Researcher: The target is an NADPH-dependent FMN reductase-like domain-containing protein from Bacteroidota.

Target sequence: MSEIYTIVSGTNRPGSNTEKVARHYQQVLKSKNITPNFISLEGWKYVDKTPEFVQLESDMLVPATKFIFICPEYNGSIPGVLKLMFDISDYKKVWWGKKALLTGVATGRGGNLRGLEHLTSILHYLRVVVHPNKLPISLVHNLMHGSGDFHDAGTVKAIEMQVEEFIQF

Starting minibinder: MLTKEERRAIRERDEQDQLAYMAFIAQQVANILQMAKATGSGKDRKLYVKSAEELAELLANAMKALRKEIEEALADDGGDGSRYSS

Folding the sequences together gives this model.
């Protein structure tokens, strides 16, 4: 069975470092001949199951076998819009038995540890198997060019190895 | 303007955040090595050990950066290190 990957850029903020990091994961998967679905929560407005959400769920959430969440930490937790996505989704169809890789994004030195722990707890409740290598990226604005391309070789390599692990997961 | 005491308090909080970050990374290295131990696949074991190595290098670099910051802070405070964290 072929795996279907969906990347979730887990912030509603426009022009976010989170989305730039999510695009990097997309390119890493593409370099390995995997074309993932990509969901950006930028401009996310859904508090209920609108027809637009139901279509997105059907096209990109339900068929996914593996998720990659790129997530900032807002007020010690995940962004509210990401929680809303979990809350309105059909949890049995979307989440049960799926696998997830988590990467935290932060401009501060604390590295998004609470957000990663909260997301892990949510996903475990939803019966998602979370990959053990949860990567927090601190000071992310210092690791990327203005284009969003990473220039820090150590971070690039850690992400490549994390993705390779997840492909085999 | 920040007082000397305020600057020291901010520095200490930042150091604690960096230590928590590094401890988290160290746990991920340990998790990957447990995967390496558990697998029966030599190919997967090679991947996991290499992945752990790369992440451990990130950890080591963070440690070096923090150590240099601590050394600089001690020099800036006139070498009074006895009041470092209190």
């Amino acid at each position: 069975m072929s795996e279907i990957y969906t990347i979730v850029s887990g912030t509603n903020r426009p022009g976010s470092n989170t989305e730039k990091v999510a695009r990097h994961y997309q390119q890493v998967l593409k370099s390995k001949n995997i074309t993932p679905n990509f969901i950006s929560l930028e401009g996310w407005k859904y508090v209920d199951k609108t027809p637009e959400f139901v279509q997105l769920e059907s096209d990109m959430l339900v068929p996914a076998t593996k998720f990659i969440f790129i997530c900032p930490e807002y007020n010690g937790s995940i962004p509210g819009v990401l929680k809303l996505m979990f809350d309105i989704s059909d949890y049995k169809k979307v989440w049960w038995g799926k696998k997830a890789l988590l990467t935290g994004v932060a401009t501060g030195r604390g590295g998004n540890l609470r957000g990663l722990e909260h997301l892990t707890s949510i996903l475990h409740y939803l019966r998602v198997v979370v990959h053990p290598n949860k990567l927090p990226i601190s000071l992310v604005h210092n690791l990327m060019h203005g284009s969003g391309d990473f220039h820090d070789a150590g971070t690039v390599k850690a992400i490549e190895m994390q993705v390779e692990e997840f492909i085999q997961f | 303007m920040l007082t000397k005491e305020e600057r020291r308090a901010i520095r200490e909080r930042d150091e604690q955040d960096q230590l928590a970050y590094m401890a988290f990374i160290a746990q991920q290295v340990a998790n990957i090595l447990q995967m390496a131990k558990a697998t029966g696949s030599g190919k997967d074991r090679k991947l996991y050990v290499k992945s752990a190595e790369e992440l451990a290098e990130l950890l080591a670099n963070a440690m070096k950066a923090l150590r240099k910051e601590i050394e600089e802070a001690l020099a800036d405070d006139g070498g009074d290190g006895s009041r470092y964290s209190s």

Modeller: Every structure and effect on binding described here is computed, not measured.

Researcher: The first round pairs Gln28→Ser in the binder's first helix with Leu47→Tyr in its second. What happens?

Modeller: The pair is predicted to diminish binding sharply. Gln28 hydrogen-bonds to the backbone of target Lys134, and Leu47 rests against target Glu164. Serine may be too short for that bond, but the variant cannot be placed reliably, and neither mutation is isolated.

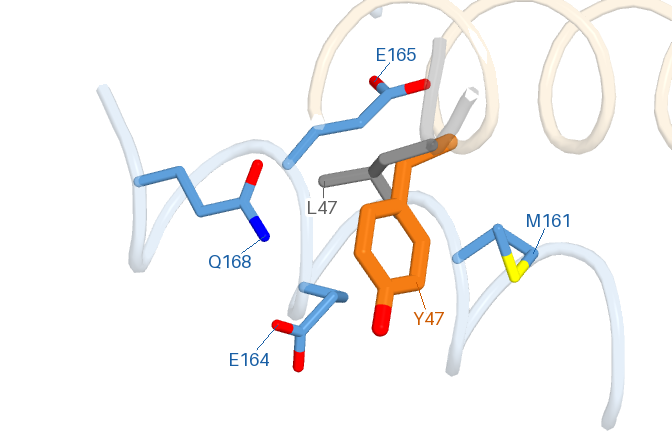
Leu47→Tyr near target Glu164 and Glu165, with the old side chain gray, the new one orange and target residues blue. These views use one predicted model apiece and draw its polar contacts as dashes; the text goes by what most predictions agree on, which may be fewer bonds.

Researcher: What about Ala20→Val with Phe24→Tyr, both in helix 1?

Modeller: Together they are computed to be unfavorable. Ala20 grazes target Leu113, while Phe24 nestles among target Leu113, Leu116, Glu117, Lys134 and Pro136. Extra bulk or a hydroxyl may suit this largely nonpolar patch poorly, though the new arrangement is uncertain.

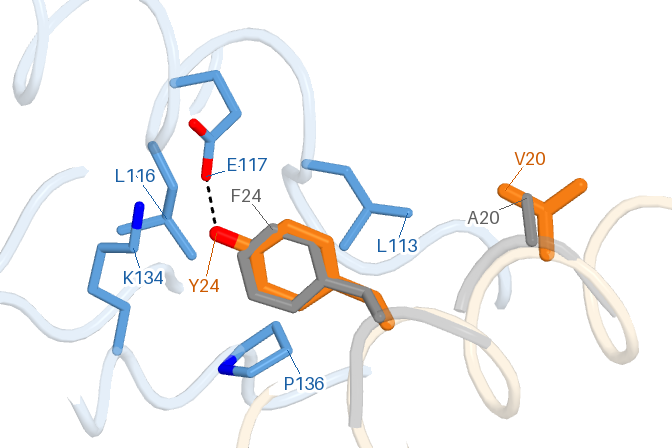
Phe24→Tyr and Ala20→Val with target Leu113, Leu116 and Pro136.

Researcher: And Ile32→Val, farther along that helix?

Modeller: It is predicted to boost binding and becomes the incumbent. Valine keeps isoleucine's contacts with target Asn133 and Glu165, while binder Asp14 loses its salt bridge to target Arg109. The smaller side chain may fit more easily, but the contacts don't explain the gain.

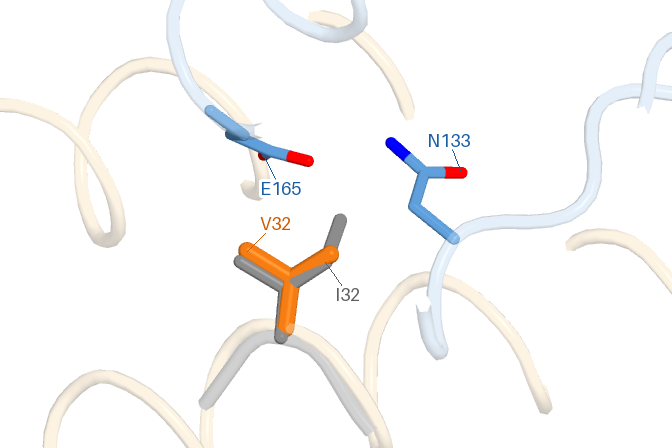
Ile32→Val beside target Asn133 and Glu165.

Researcher: How does Ser51→Tyr in helix 2 fare?

Modeller: It is computed to be strongly unfavorable. Serine sits against target Met161 and hydrogen-bonds to target Glu165. No dependable pose emerges with tyrosine, whose ring probably needs more room than is available.

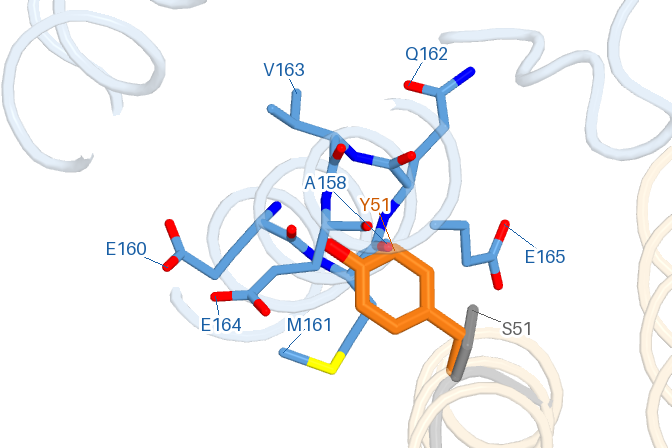
Ser51→Tyr, overlaid on the earlier design's pose, near target Met161 and Glu165.

Researcher: What does Met35→Ser do in helix 1?

Modeller: The prediction is diminished binding. Methionine lies against target His131 and Pro132, whereas serine only brushes the proline. Losing that nonpolar cover is the likely cost.

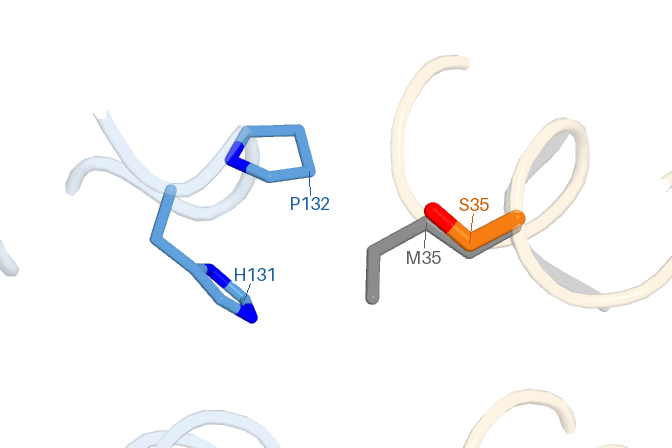
Met35→Ser beside target His131 and Pro132.

Researcher: Suppose Asp17→Asn in helix 1 comes with Leu58→Tyr in helix 2.

Modeller: That is predicted to diminish binding greatly. Asp17 contacts target Gly110, and Leu58 meets target Gly154. A close approach to glycine may leave little space for tyrosine, but the variant's placement is unreliable and either mutation could be responsible.

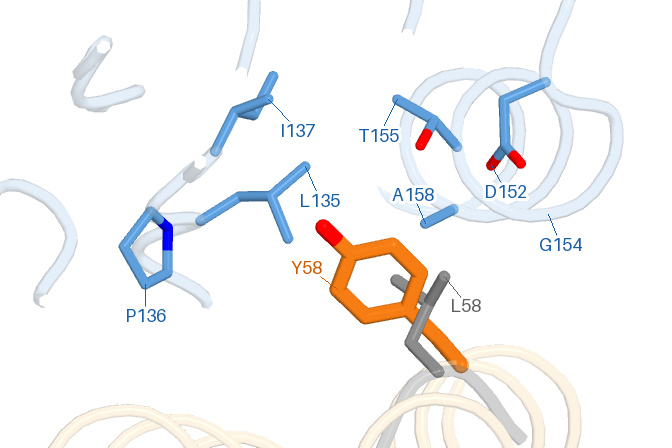
Leu58→Tyr near target Gly154, Thr155 and Ala158.

Researcher: And Tyr21→Asn in helix 1, together with Leu47→His?

Modeller: This round is computed to be highly unfavorable. In the incumbent, Tyr21 covers target Pro136 and Ser138, and Leu47 touches target Glu164 and Glu165. The polar replacements may sacrifice packing, although there is no trustworthy pose to confirm it.

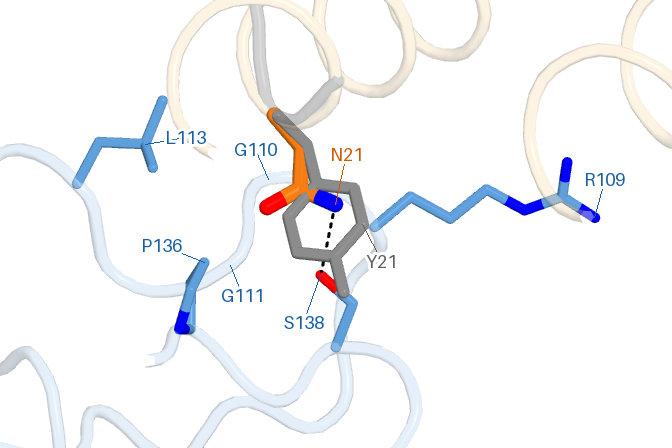
Tyr21→Asn near target Pro136 and Ser138.

Researcher: What about Tyr48→Asn in helix 2?

Modeller: It is predicted to diminish binding. Packing against target Glu165 gives way to a hydrogen bond. Some contacts form elsewhere, but binder Asn31 loses its bond to the backbone of target Pro132, and binder Val32 and Ser51 lose packing. The ring may help seat this whole region.

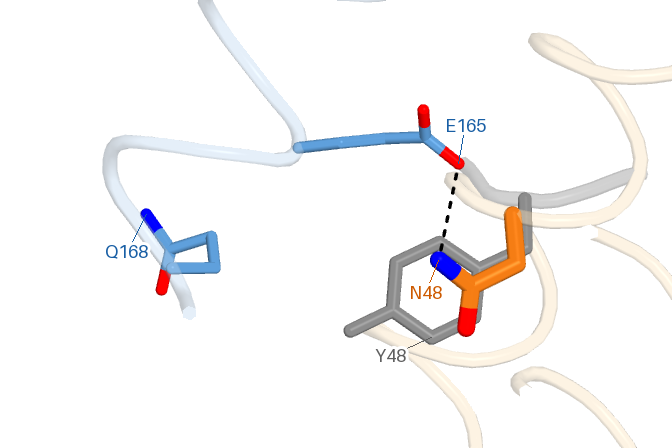
Tyr48→Asn with target Glu165 and Gln168.

Researcher: How does Tyr21→Thr do on its own?

Modeller: Predicted binding is about the same, so the incumbent stays. Threonine trades the ring's packing on target Pro136 and Ser138 for hydrogen bonds to the backbone of target Arg109 and Gly111. These plausibly compensate, so losing the ring need not be what hurts the Asn21 pair.

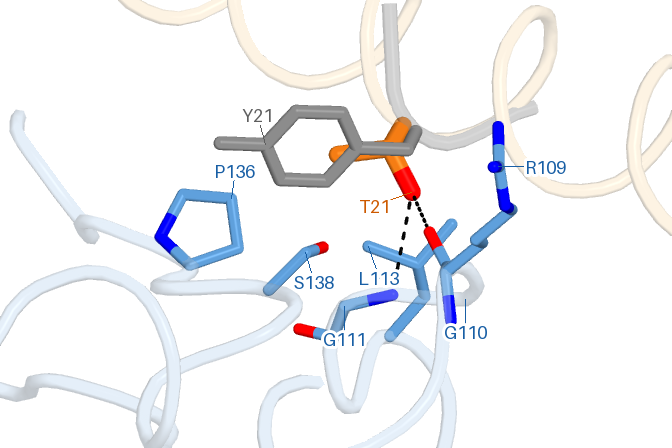
Tyr21→Thr among target Arg109, Gly111, Pro136 and Ser138.

Researcher: And Gln18→Ser in helix 1?

Modeller: This mutation is computed to be favorable and joins Val32 in the incumbent. Serine gives up glutamine's packing against target Arg109 but keeps a hydrogen bond to it, and binder Asp17 now touches that arginine. A shorter polar side chain may let the target loop settle closer.

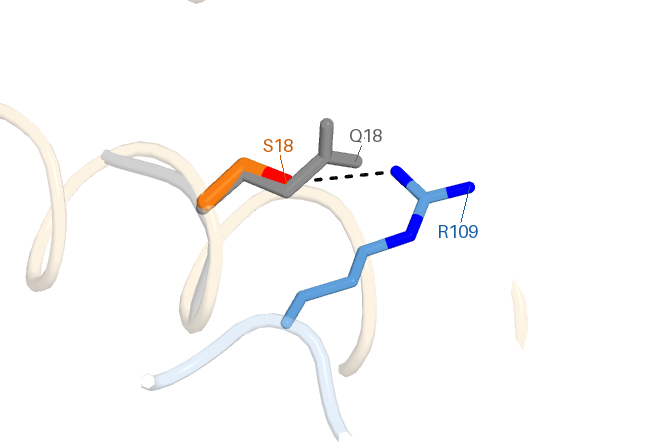
Gln18→Ser beside target Arg109.

Researcher: What comes of Asp17→Glu plus Glu54→Val in helix 2?

Modeller: The pair is predicted to boost binding, and both are carried forward. Glu17 only skims target Arg109 and Gly110, where aspartate leans on the arginine. Val54 retains glutamate's contacts with target Lys157 and Met161 and adds Ala158. A nonpolar side chain plausibly suits that helix face, but the credit cannot be divided.

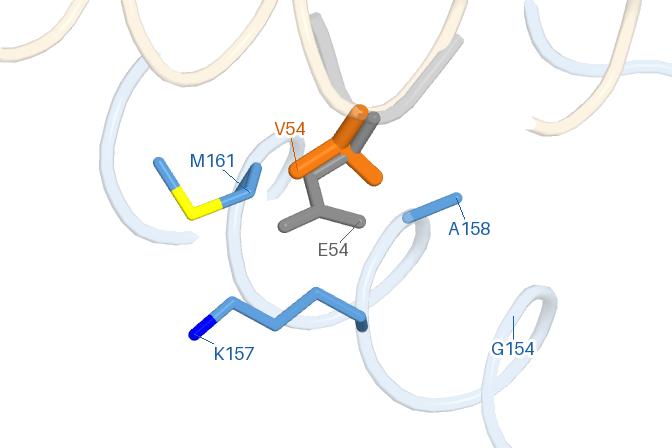
Glu54→Val with target Lys157, Ala158 and Met161.

Researcher: How about Ile25→Val in helix 1?

Modeller: Computed binding hardly moves, and isoleucine stays. Both side chains touch target Pro136, so the extra carbon seems to add little.

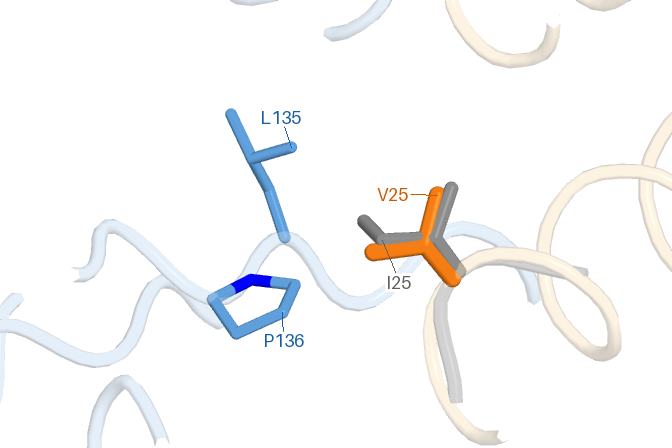
Ile25→Val near target Leu135 and Pro136.

Researcher: And Asp14→Asn, earlier in that helix?

Modeller: It is predicted to be roughly neutral and is not kept. Either residue rests against target Arg109 without a salt bridge, which suggests the charge is dispensable here.

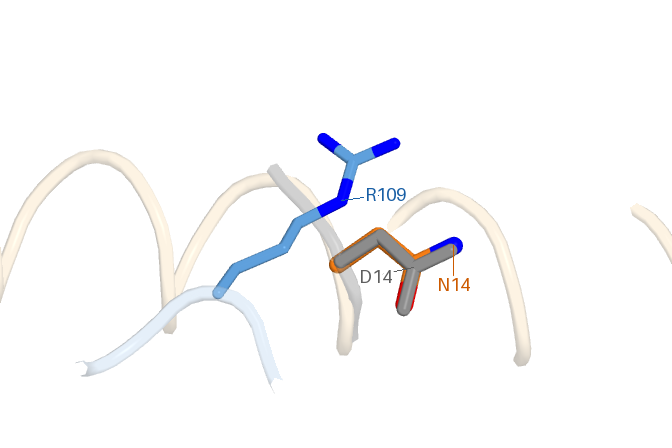
Asp14→Asn beside target Arg109.

Researcher: What happens with Phe24→Leu and, in helix 2, Leu55→Met?

Modeller: The combination is computed to be unfavorable. Leu24 still reaches target Leu113 and Pro136 but loses Leu116 and Lys134. Met55 presses on target Asn133, which leucine scarcely reaches. Reduced coverage at position 24 is a plausible cause, though this round doesn't isolate it.

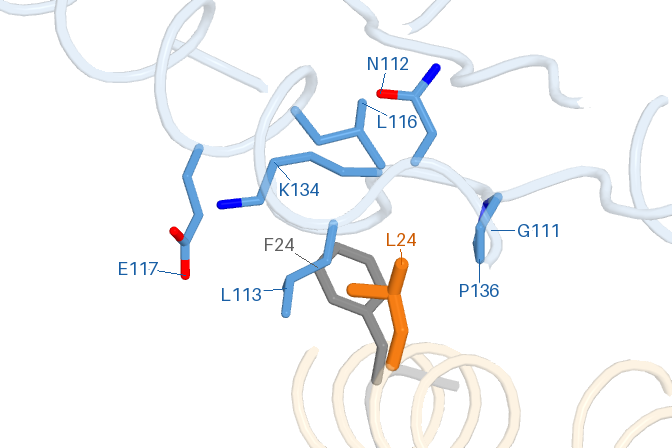
Phe24→Leu among target Leu113, Leu116, Lys134 and Pro136.

Researcher: And Leu55→Lys alone?

Modeller: Binding is predicted to diminish. Leucine lightly touches target Asn133 and Leu135, while lysine hydrogen-bonds to Asn133 and the backbone of target Lys134. Those bonds may not repay the cost of drawing a charged group out of water.

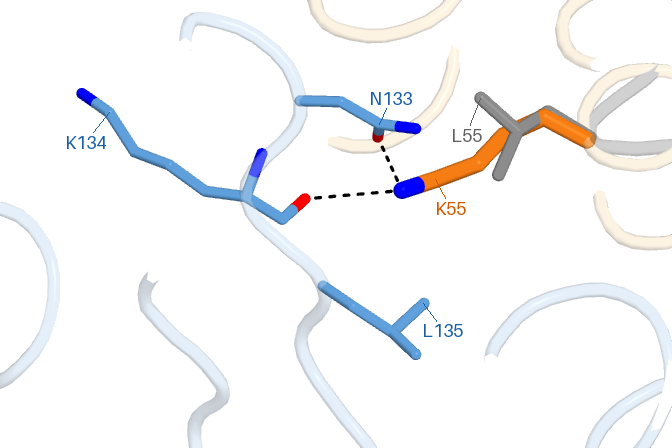
Leu55→Lys with target Asn133, Lys134 and Leu135.

Researcher: What does Met35→Phe give?

Modeller: The computed effect is unfavorable. The ring keeps contact with target Pro132 and gains Phe169, but loses His131. Since serine also fares worse, methionine's combination of reach and flexibility may be what fits.

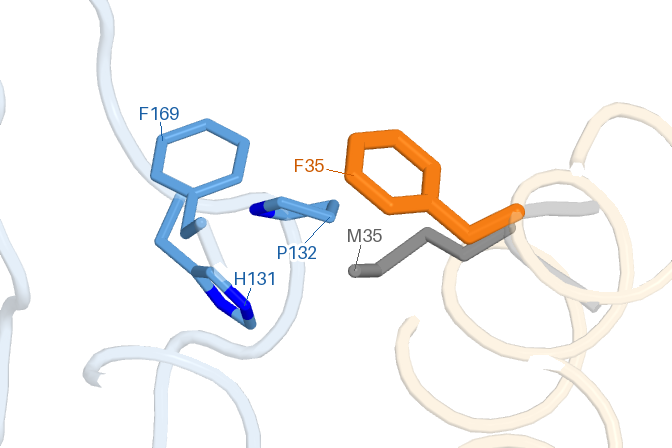
Met35→Phe near target His131, Pro132 and Phe169.

Researcher: How does Phe24→Arg compare?

Modeller: It is predicted to diminish binding severely. Arginine forms a salt bridge with target Glu117 and a hydrogen bond to the backbone of Leu113, but gives up target Leu116 and Lys134. Polar bonds apparently cannot replace the ring's packing.

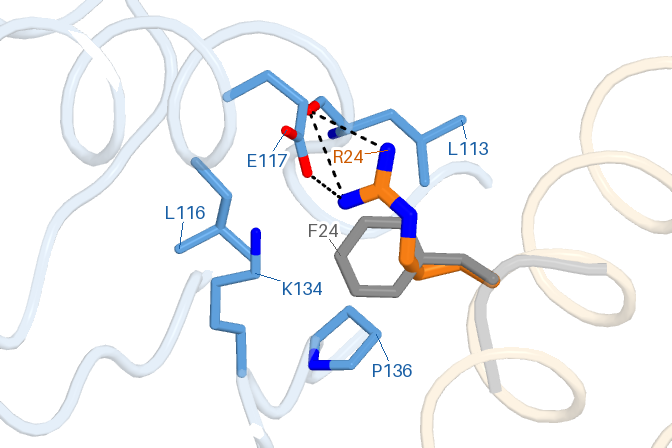
Phe24→Arg among target Leu113, Leu116, Glu117 and Lys134.

Researcher: And Asp14→Glu?

Modeller: Predicted binding is essentially unchanged, so the incumbent stands. Glutamate keeps the contact with target Arg109 and adds a salt bridge. As with asparagine, charge pairing at this position seems to matter little.

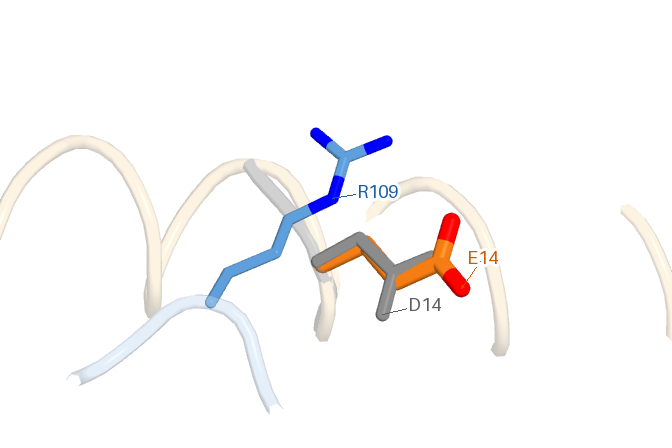
Asp14→Glu beside target Arg109.

Researcher: Which design ranks highest overall?

Modeller: The one carrying Asp17→Glu, Gln18→Ser, Ile32→Val and Glu54→Val, which together are predicted to boost binding greatly over the start.

Its sequence: MLTKEERRAIRERDEQESLAYMAFIAQQVANVLQMAKATGSGKDRKLYVKSAEVLAELLANAMKALRKEIEEALADDGGDGSRYSS

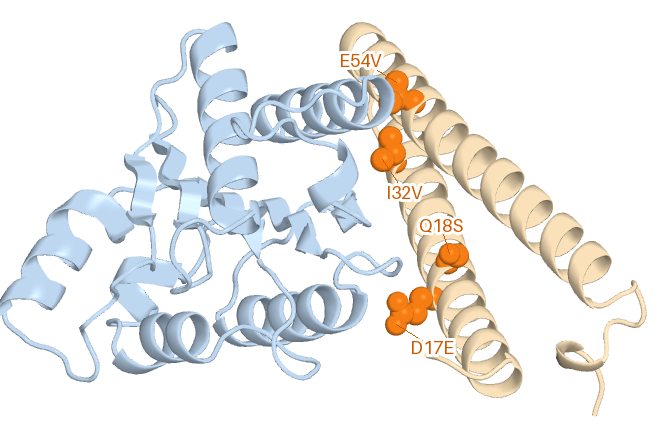
The final complex, with the target pale blue, the binder pale orange and side chains that differ from the start as orange spheres.

Researcher: So what does this target want from a binder?

Modeller: On binder helix 1, the predictions favor phenylalanine at 24, covering target Leu113, Leu116, Lys134 and Pro136, along with compact valine at 32 and flexible methionine at 35. Binder Gln28 and Asn31 supply hydrogen bonds to the target backbone, though neither is varied alone. Near target Arg109, a short polar serine is preferred at 18, and binder Glu69 provides a salt bridge. Positions 14 and 25 tolerate conservative changes, and 21 accepts tyrosine or threonine.

On helix 2, they favor tyrosine at 48 and a small hydrogen-bonding serine at 51, both facing target Glu165. Valine at 54, against target Ala158 and Met161, is favored in company with binder Glu17.

They argue against a positive charge at 24 or 55, a bulky ring at 35 or 51, and short polar replacements at 35 or 48. An added hydrogen bond or salt bridge is no guarantee of better predicted binding, especially when it displaces packing.